Researcher: The surface to cover is a long, mostly helical face of the target, Merozoite surface protein 1, with hydrophobic patches among polar side chains and a loop at one end. A two-helix minibinder lies along it.

Target: MSKASQQAAIRSQISAAQSKKEEYFKKAREVKKIYEELRTIKGEFVKQKNSLESNKNEHDDSWTGNLHSTKFVTPAEDLIENFDASIKAMNENIDKLLNKINEYENKAMEQDGVIGQLGILLNNISGWIEGLVN

Starting binder: PKSELEEIFEELEEHAEEIAEIADQGEEVVEKIKKKVPDKDPKGKLAADAIMTSLKVIKAAAKKLKKAFKELD

Here is the predicted structure of the unmutated complex.
């Protein structure tokens, strides 16, 4: 393989690695948008759950006993329990999304290592020929 | 085969659908209860209205969550 062919192959590999790096960062950015939206939605669920908790016990003196306890508090507690489970599931998925963002960013940064090694090889080939002439 | 990311989004979409269904059922229950709150109990009426509002906000948030997953198609 000629020197010119070796240099062209290395430059092509660098270009491919640069494209791969860009693709991984794009994926990381796309997932980050969803992660941020999910965090905002979870915050709203927590806020509404707290509102349900506060309101389940609200009543005037004229509304007490079975009507309040069986027809208002108990159904409200059931809703709160379901929303608590939902918030916990959202937290698990938020953690998974964050891990995926980190994975994509790490894969993008791995390409910098590949690019650096190929760049060193390219310089050595170029410098090797100059050393032979001198 | 499905990527890990696709599995996460499918799980979230199923979860959002479940939340919306629970909120719909809750709205139905709260509406019936609100009709039975004594007219002399404005605090109970306001609490029922606040719970109804919260359920509507949750449904809107669940719909927004489902829509966010479609942007990755």
């Amino acid at each position: 393989m000629s020197k010119a062919s070796q240099q062209a192959a290395i430059r092509s590999q660098i270009s491919a690695a640069q494209s791969k790096k860009e693709e991984y960062f794009k994926k990381a950015r796309e997932v980050k948008k969803i992660y941020e939206e999910l965090r905002t939605i979870k915050g709203e669920f927590v806020k509404q759950k707290n509102s349900l908790e506060s309101n389940k016990n609200e009543h005037d003196d004229s509304w007490t006993g079975n009507l309040h306890s069986t027809k208002f508090v108990t159904p409200a507690e059931d809703l709160i329990e379901n929303f608590d489970a939902s918030i916990k599931a959202m937290n698990e998925n938020i953690d998974k999304l964050l891990n995926k963002i980190n994975e994509y960013e790490n894969k993008a940064m791995e390409q910098d290592g590949v690019i650096g090694q190929l760049g060193i090889l390219l310089n050595n080939i170029s410098g090797w020929i100059e050393g032979l002439v001198n | 085969p499905k990527s890990e990311l696709e599995e996460i989004f499918e799980e979230l979409e199923e979860h959002a659908e479940e939340i919306a269904e629970i909120a719909d059922q809750g709205e139905e229950v709260v509406e019936k209860i609100k009709k039975k709150v004594p007219d002399k109990d404005p605090k109970g009426k306001l609490a029922a209205d606040a719970i109804m509002t919260s359920l509507k906000v949750i449904k809107a948030a669940a719909k927004k969550l489902k829509k966010a997953f479609k942007e990755l198609d």

Modeller: All structures and binding effects here are computed predictions, not experimental measurements.

Researcher: How would you categorise the binder change E4M against the start?

Modeller: Affinity-reducing, by prediction. In the binder's first helix, E4 forms a salt bridge with target K100, though it also lies near the like-charged target E103. The variant cannot be placed reliably, but methionine has no charge to maintain that bridge. The starting design remains the current lead.

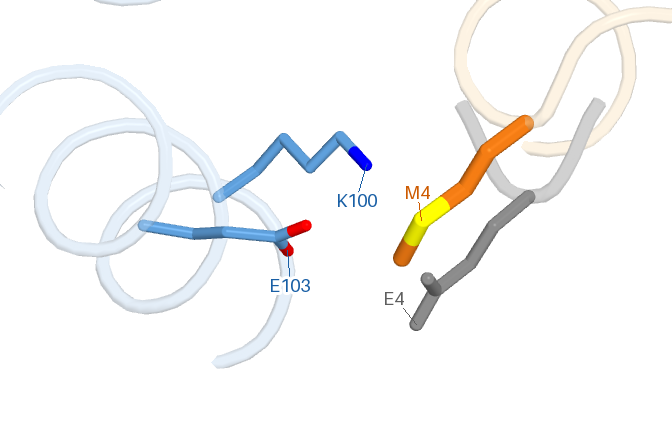
E4M beside target K100 and E103, with the old side chain gray, the new one orange and target residues blue. Dashes in these pictures mark polar contacts in a single prediction; the description keeps to bonds found in a majority of the models.

Researcher: Do V29I, P42D and I58T give the target a stronger partner?

Modeller: No, a weaker one is predicted, and its placement is uncertain. Binder V29 and P42 only graze the target, whereas I58, in the second helix, rests against target F45, Q48 and F83. A small polar threonine may suit that aromatic patch poorly, though this step does not isolate it.

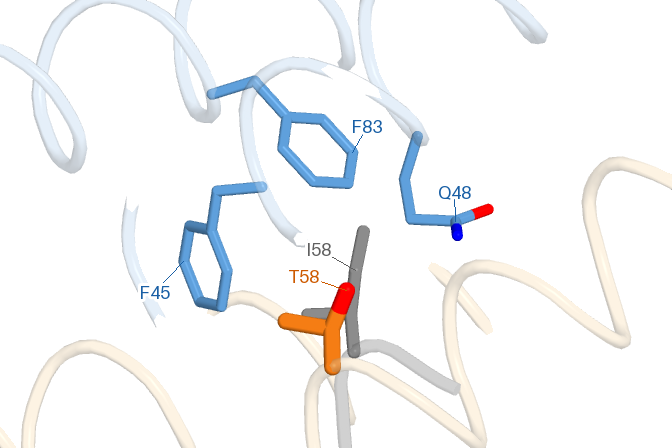
I58T with target F45, Q48 and F83.

Researcher: Which way do D41Q and F69M shift affinity?

Modeller: Upward in the model, and both enter the current lead. In the binder's loop, D41 hydrogen-bonds to the backbone of target D60 but puts like charges together. Neutral Q41 stays against target D60 and W63 and hydrogen-bonds to S62. Binder M69 largely gives up phenylalanine's contact with target I34. Relief of repulsion is plausible, but neither change is tested alone.

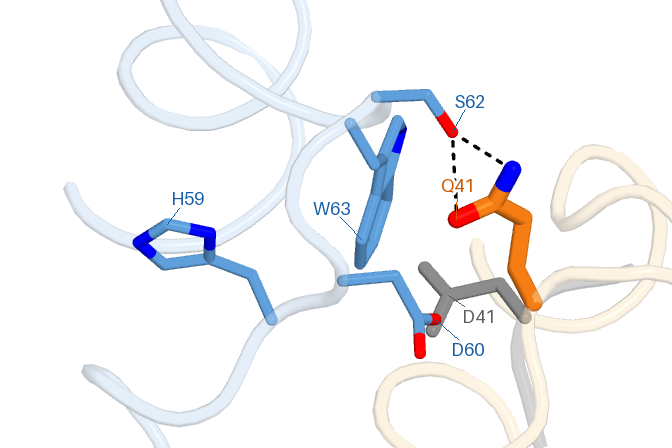
D41Q with target H59, D60, S62 and W63.

Researcher: How do you classify I22V, Q41H and I51V together?

Modeller: As affinity-reducing in the prediction. Binder V22 keeps target N82 but loses F83, and binder V51 keeps target L52 but loses N55 and F72. The histidine still bonds to target S62 but leaves D60 and W63. Reduced coverage at any of these sites could explain the result.

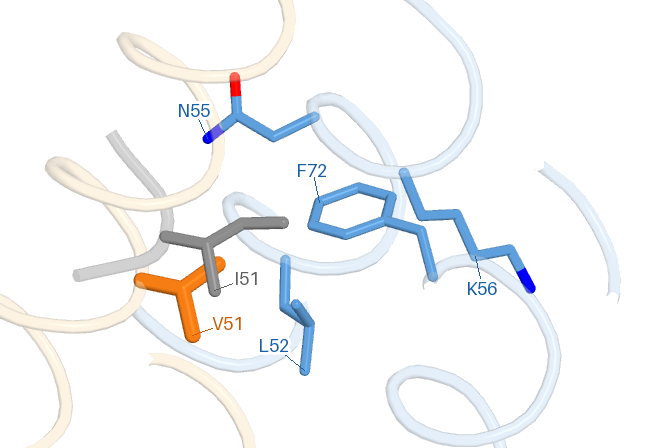
I51V with target L52, N55, K56 and F72.

Researcher: Would H15E, I22L and V57N make a stronger partner?

Modeller: Yes, a stronger one is predicted, and all are carried forward. Where binder H15 only contacts target A89, E15 also reaches target M90 and hydrogen-bonds to N93, whose amide suits a carboxylate. Binder L22 retains target N82 and F83, while binder N57 keeps target Q48 and leaves E44. The added hydrogen bond may help, but the credit belongs to the combination.

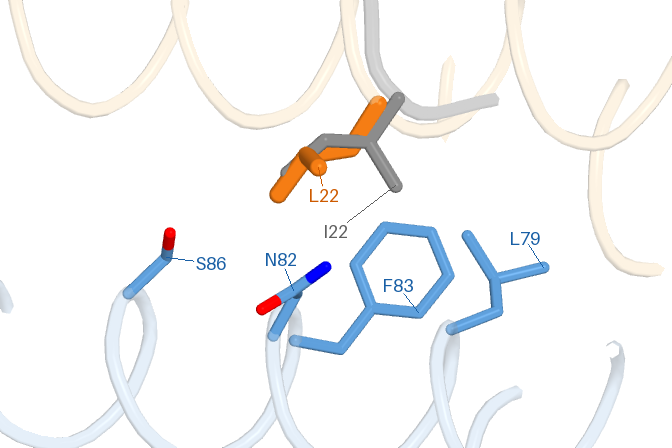
I22L with target L79, N82, F83 and S86.

Researcher: Predict the direction for E4A, A50S and N57T.

Modeller: Downward; affinity is expected to drop. Binder A4 cannot form the salt bridge to target K100. Serine at binder position 50 only skims target N55, as alanine does, and binder T57 adds contact with target E44. The missing charge pair seems the likeliest cost, consistent with E4M.

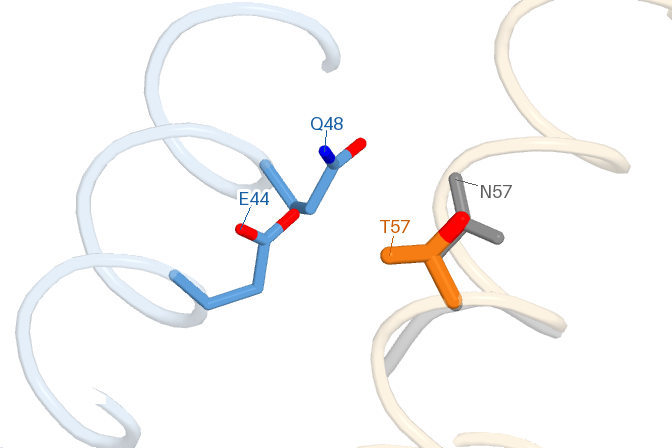
N57T with target E44 and Q48.

Researcher: What category fits N57R, L65R and L72I?

Modeller: Strongly affinity-reducing, as modelled. Each position keeps its partners, so those contacts alone do not explain it. However, binder position 65 sits among target L38, I41 and M90, and placing arginine's charge in such hydrophobic surroundings is probably costly.

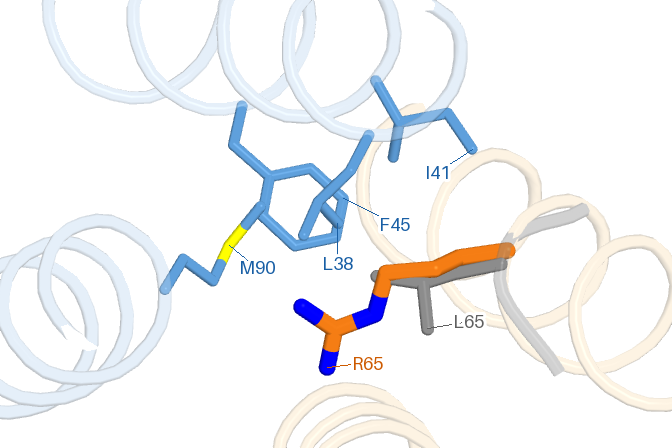
L65R with target L38, I41, F45 and M90.

Researcher: Is the binder a stronger partner with E11T and L55A?

Modeller: No, it is predicted to be far weaker. Binder E11 hydrogen-bonds to target N93 and forms a salt bridge with K96, and threonine does neither. Binder L55 nestles against target L52, L79 and F83, whereas alanine makes no lasting contact. Both polar and hydrophobic losses may contribute.

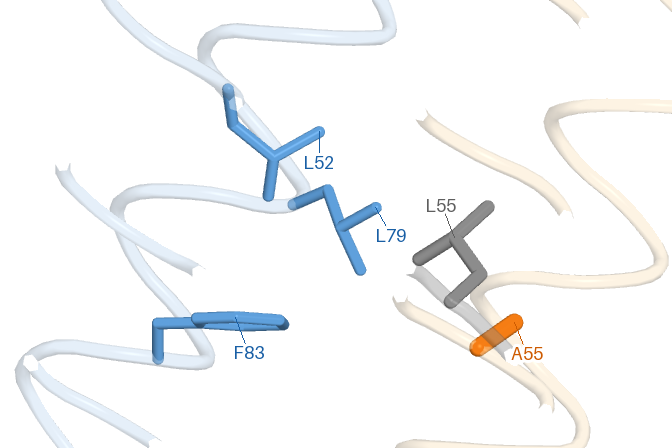
L55A with target L52, L79 and F83.

Researcher: Where does I51T alone move affinity?

Modeller: Upward, by prediction, so it joins the current lead. Threonine preserves isoleucine's contacts with target L52 and F72 and turns the contact with target N55 into a hydrogen bond. Its methyl and hydroxyl groups appear to suit this partly polar site. The similarly sized valine tried earlier cannot make that bond.

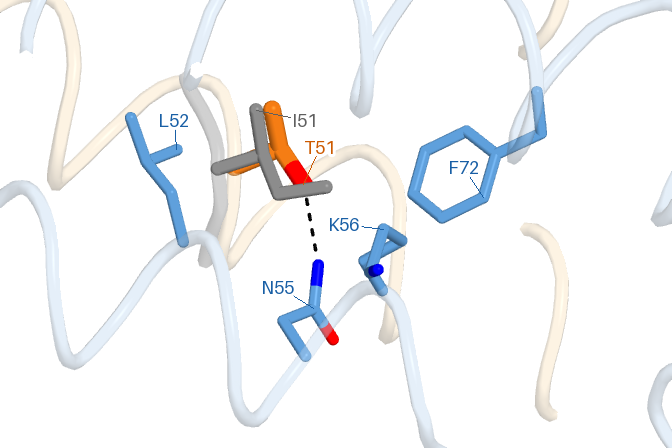
I51T with target L52, N55, K56 and F72.

Researcher: Categorise the step with L12V, G26M and G44L.

Modeller: Strongly affinity-reducing in the model. Binder L12 lies against target M90 and N93, while the glycines lightly brush the target. Afterwards the binder shifts, none of the new side chains holds a stable contact, and binder I8 and E11 also lose target N93. Shortening one side chain while adding bulk elsewhere may unseat the helices.

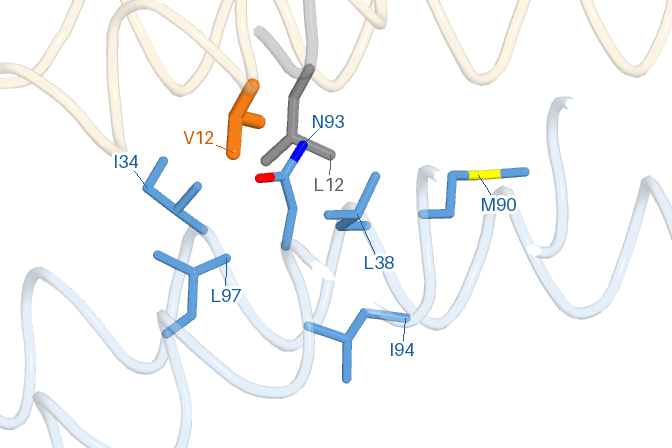
L12V with target I34, L38, M90, N93, I94 and L97.

Researcher: Do E4D and F9V yield a stronger partner than the current lead?

Modeller: No, a weaker one is expected. Aspartate keeps the charge but loses the salt bridge to target K100, suggesting that reach matters too. Binder F9 leans on target L97, whereas the smaller valine finds no consistent partner. Either loss could be responsible.

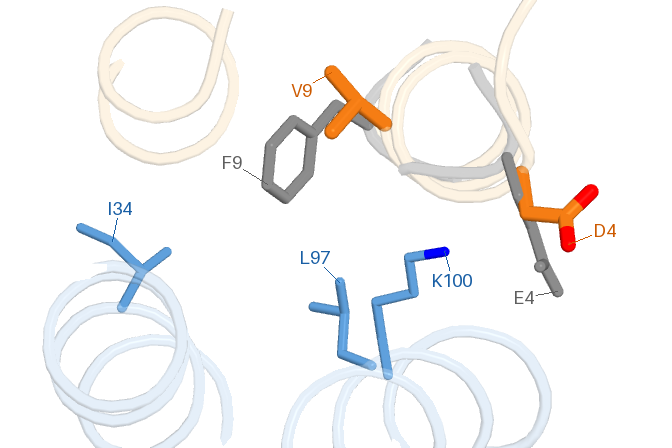
E4D and F9V with target I34, L97 and K100.

Researcher: In which direction does G26M shift affinity by itself?

Modeller: Sharply downward, the model predicts. Binder G26 hardly meets target L79, while methionine reaches target F72, P75 and A76. Farther along the helix, however, binder L5 loses target V31 and binder F9 loses target L97. The added bulk may act as a wedge, gaining local contact at the expense of the overall fit.

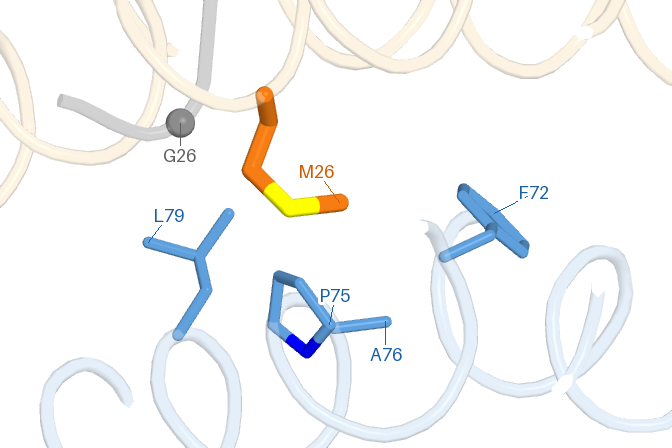
G26M with target F72, P75, A76 and L79.

Researcher: How would you class I19R, A50H and T51P?

Modeller: Strongly affinity-reducing by prediction, with no dependable bound arrangement to inspect. In the current lead, binder I19 meets target F45, F83 and S86, and binder A50 scarcely reaches target N55. Arginine would bring charge to an aromatic patch, while proline would remove threonine's bond to target N55 and could distort the second helix.

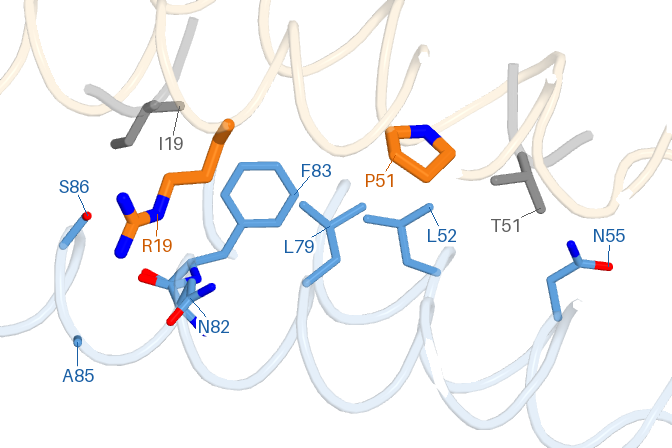
I19R and T51P laid onto the earlier design's pose, with target L52, N55, L79, N82, F83, A85 and S86.

Researcher: Does the target get a stronger partner from A23V and I58V?

Modeller: No, a much weaker one in the prediction. Binder position 23 loses its faint contact with target F83, while binder V58 retains target F45, Q48 and F83. Elsewhere, binder E15 loses target M90 and binder F9 loses target L97. The local contacts explain little, so the first helix may sit less well.

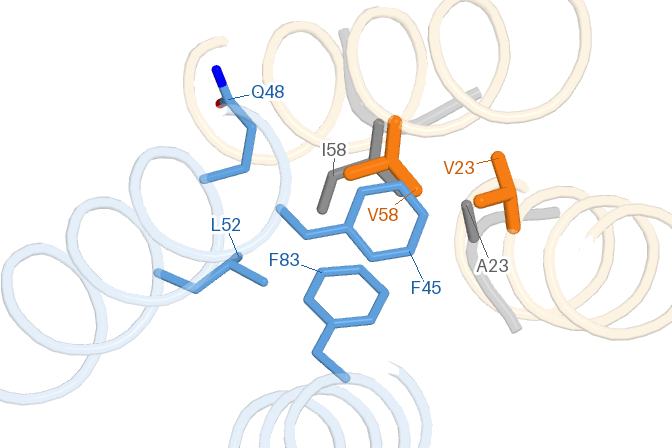
I58V and A23V with target F45, Q48, L52 and F83.

Researcher: Which direction do you expect for E15D and G44R?

Modeller: Steeply downward in computed affinity. Binder D15 keeps glutamate's contacts, and binder R44 gains a hydrogen bond to target S62. Yet binder E11 loses its bond to target N93, and binder I33 leaves target L67 and K71. Accommodating a shorter acid or a bulky arginine may disturb neighbouring contacts, but their effects cannot be separated.

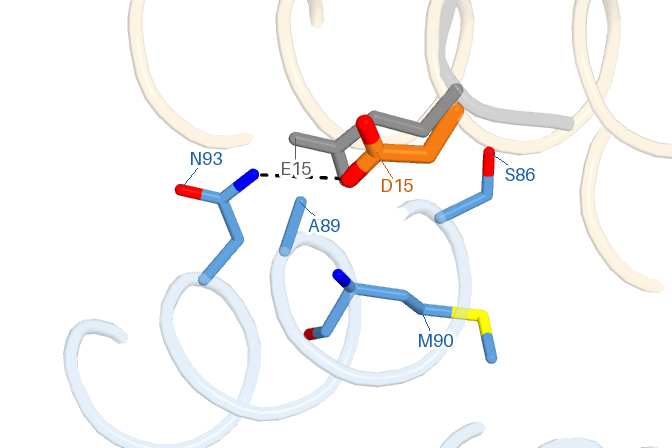
E15D with target S86, A89, M90 and N93.

Researcher: Which category does V37I fall into?

Modeller: Strongly affinity-reducing, according to the model. In the binder's loop, V37 touches target W63 and L67. Isoleucine keeps only the tryptophan, and binder I33 also loses target L67, while other loop contacts rearrange. Space may be tight here, though the contacts do not fully explain so large an effect.

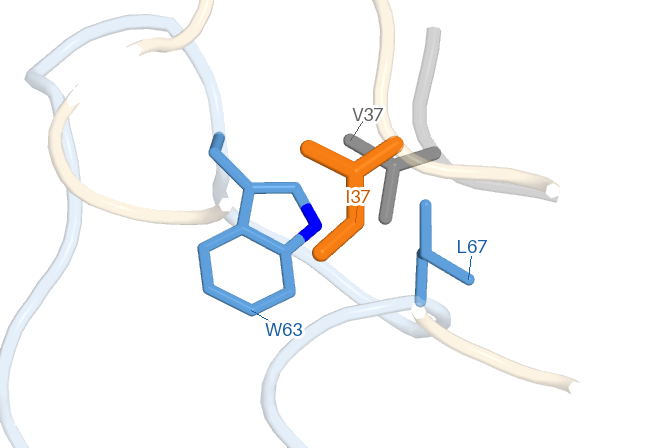
V37I with target W63 and L67.

Researcher: Would I8L make the binder a stronger partner?

Modeller: No, a far weaker one is predicted. Binder I8 fits against target N93, K96 and L97, and leucine loses the asparagine. At the distant loop, binder Q41 and K43 lose hydrogen bonds to the target backbone. These side chains are equal in size, so branching may influence how the whole helix sits.

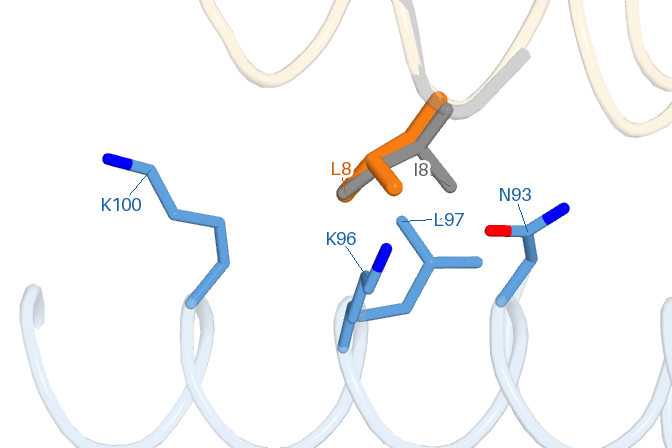
I8L with target N93, K96, L97 and K100.

Researcher: Which design comes out best overall?

Modeller: The one carrying H15E, I22L, D41Q, I51T, V57N and F69M. It is predicted to bind far better than the start, with a confidently modelled interface.

Final binder: PKSELEEIFEELEEEAEEIAELADQGEEVVEKIKKKVPDKQPKGKLAADATMTSLKNIKAAAKKLKKAMKELD

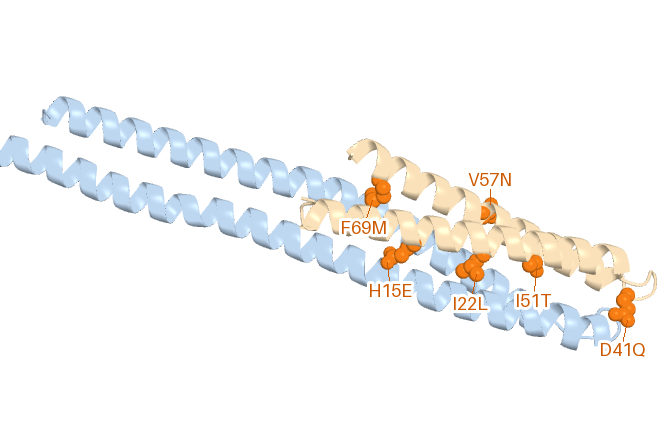
The final complex, with the target pale blue, the binder pale orange and side chains that differ from the start as orange spheres.

Researcher: What does this target want from a binder?

Modeller: The predictions favor closely fitted hydrophobic side chains on both helices. Binder I19, L22, L55 and I58 gather around target F83, binder L65 meets target L38, I41 and M90, and binder I8, F9 and L12 cover the stretch around target N93 and L97. At the loop end, binder V37 suits target W63 and L67.

They also favor polar groups that reach a partner: binder E4 for target K100, binder E11 and E15 for target N93, neutral binder Q41 beside the target's acidic loop, and binder T51 for target N55. Of the retained changes, only I51T shows its predicted benefit alone.

The predictions argue against bulk at binder G26 and even conservative swaps at binder I8 and V37. Less directly, the combined steps discourage arginine in hydrophobic patches, shortened contact residues, proline within a helix and large replacements for binder G44. A new contact appears worthwhile only if the interface as a whole stays seated.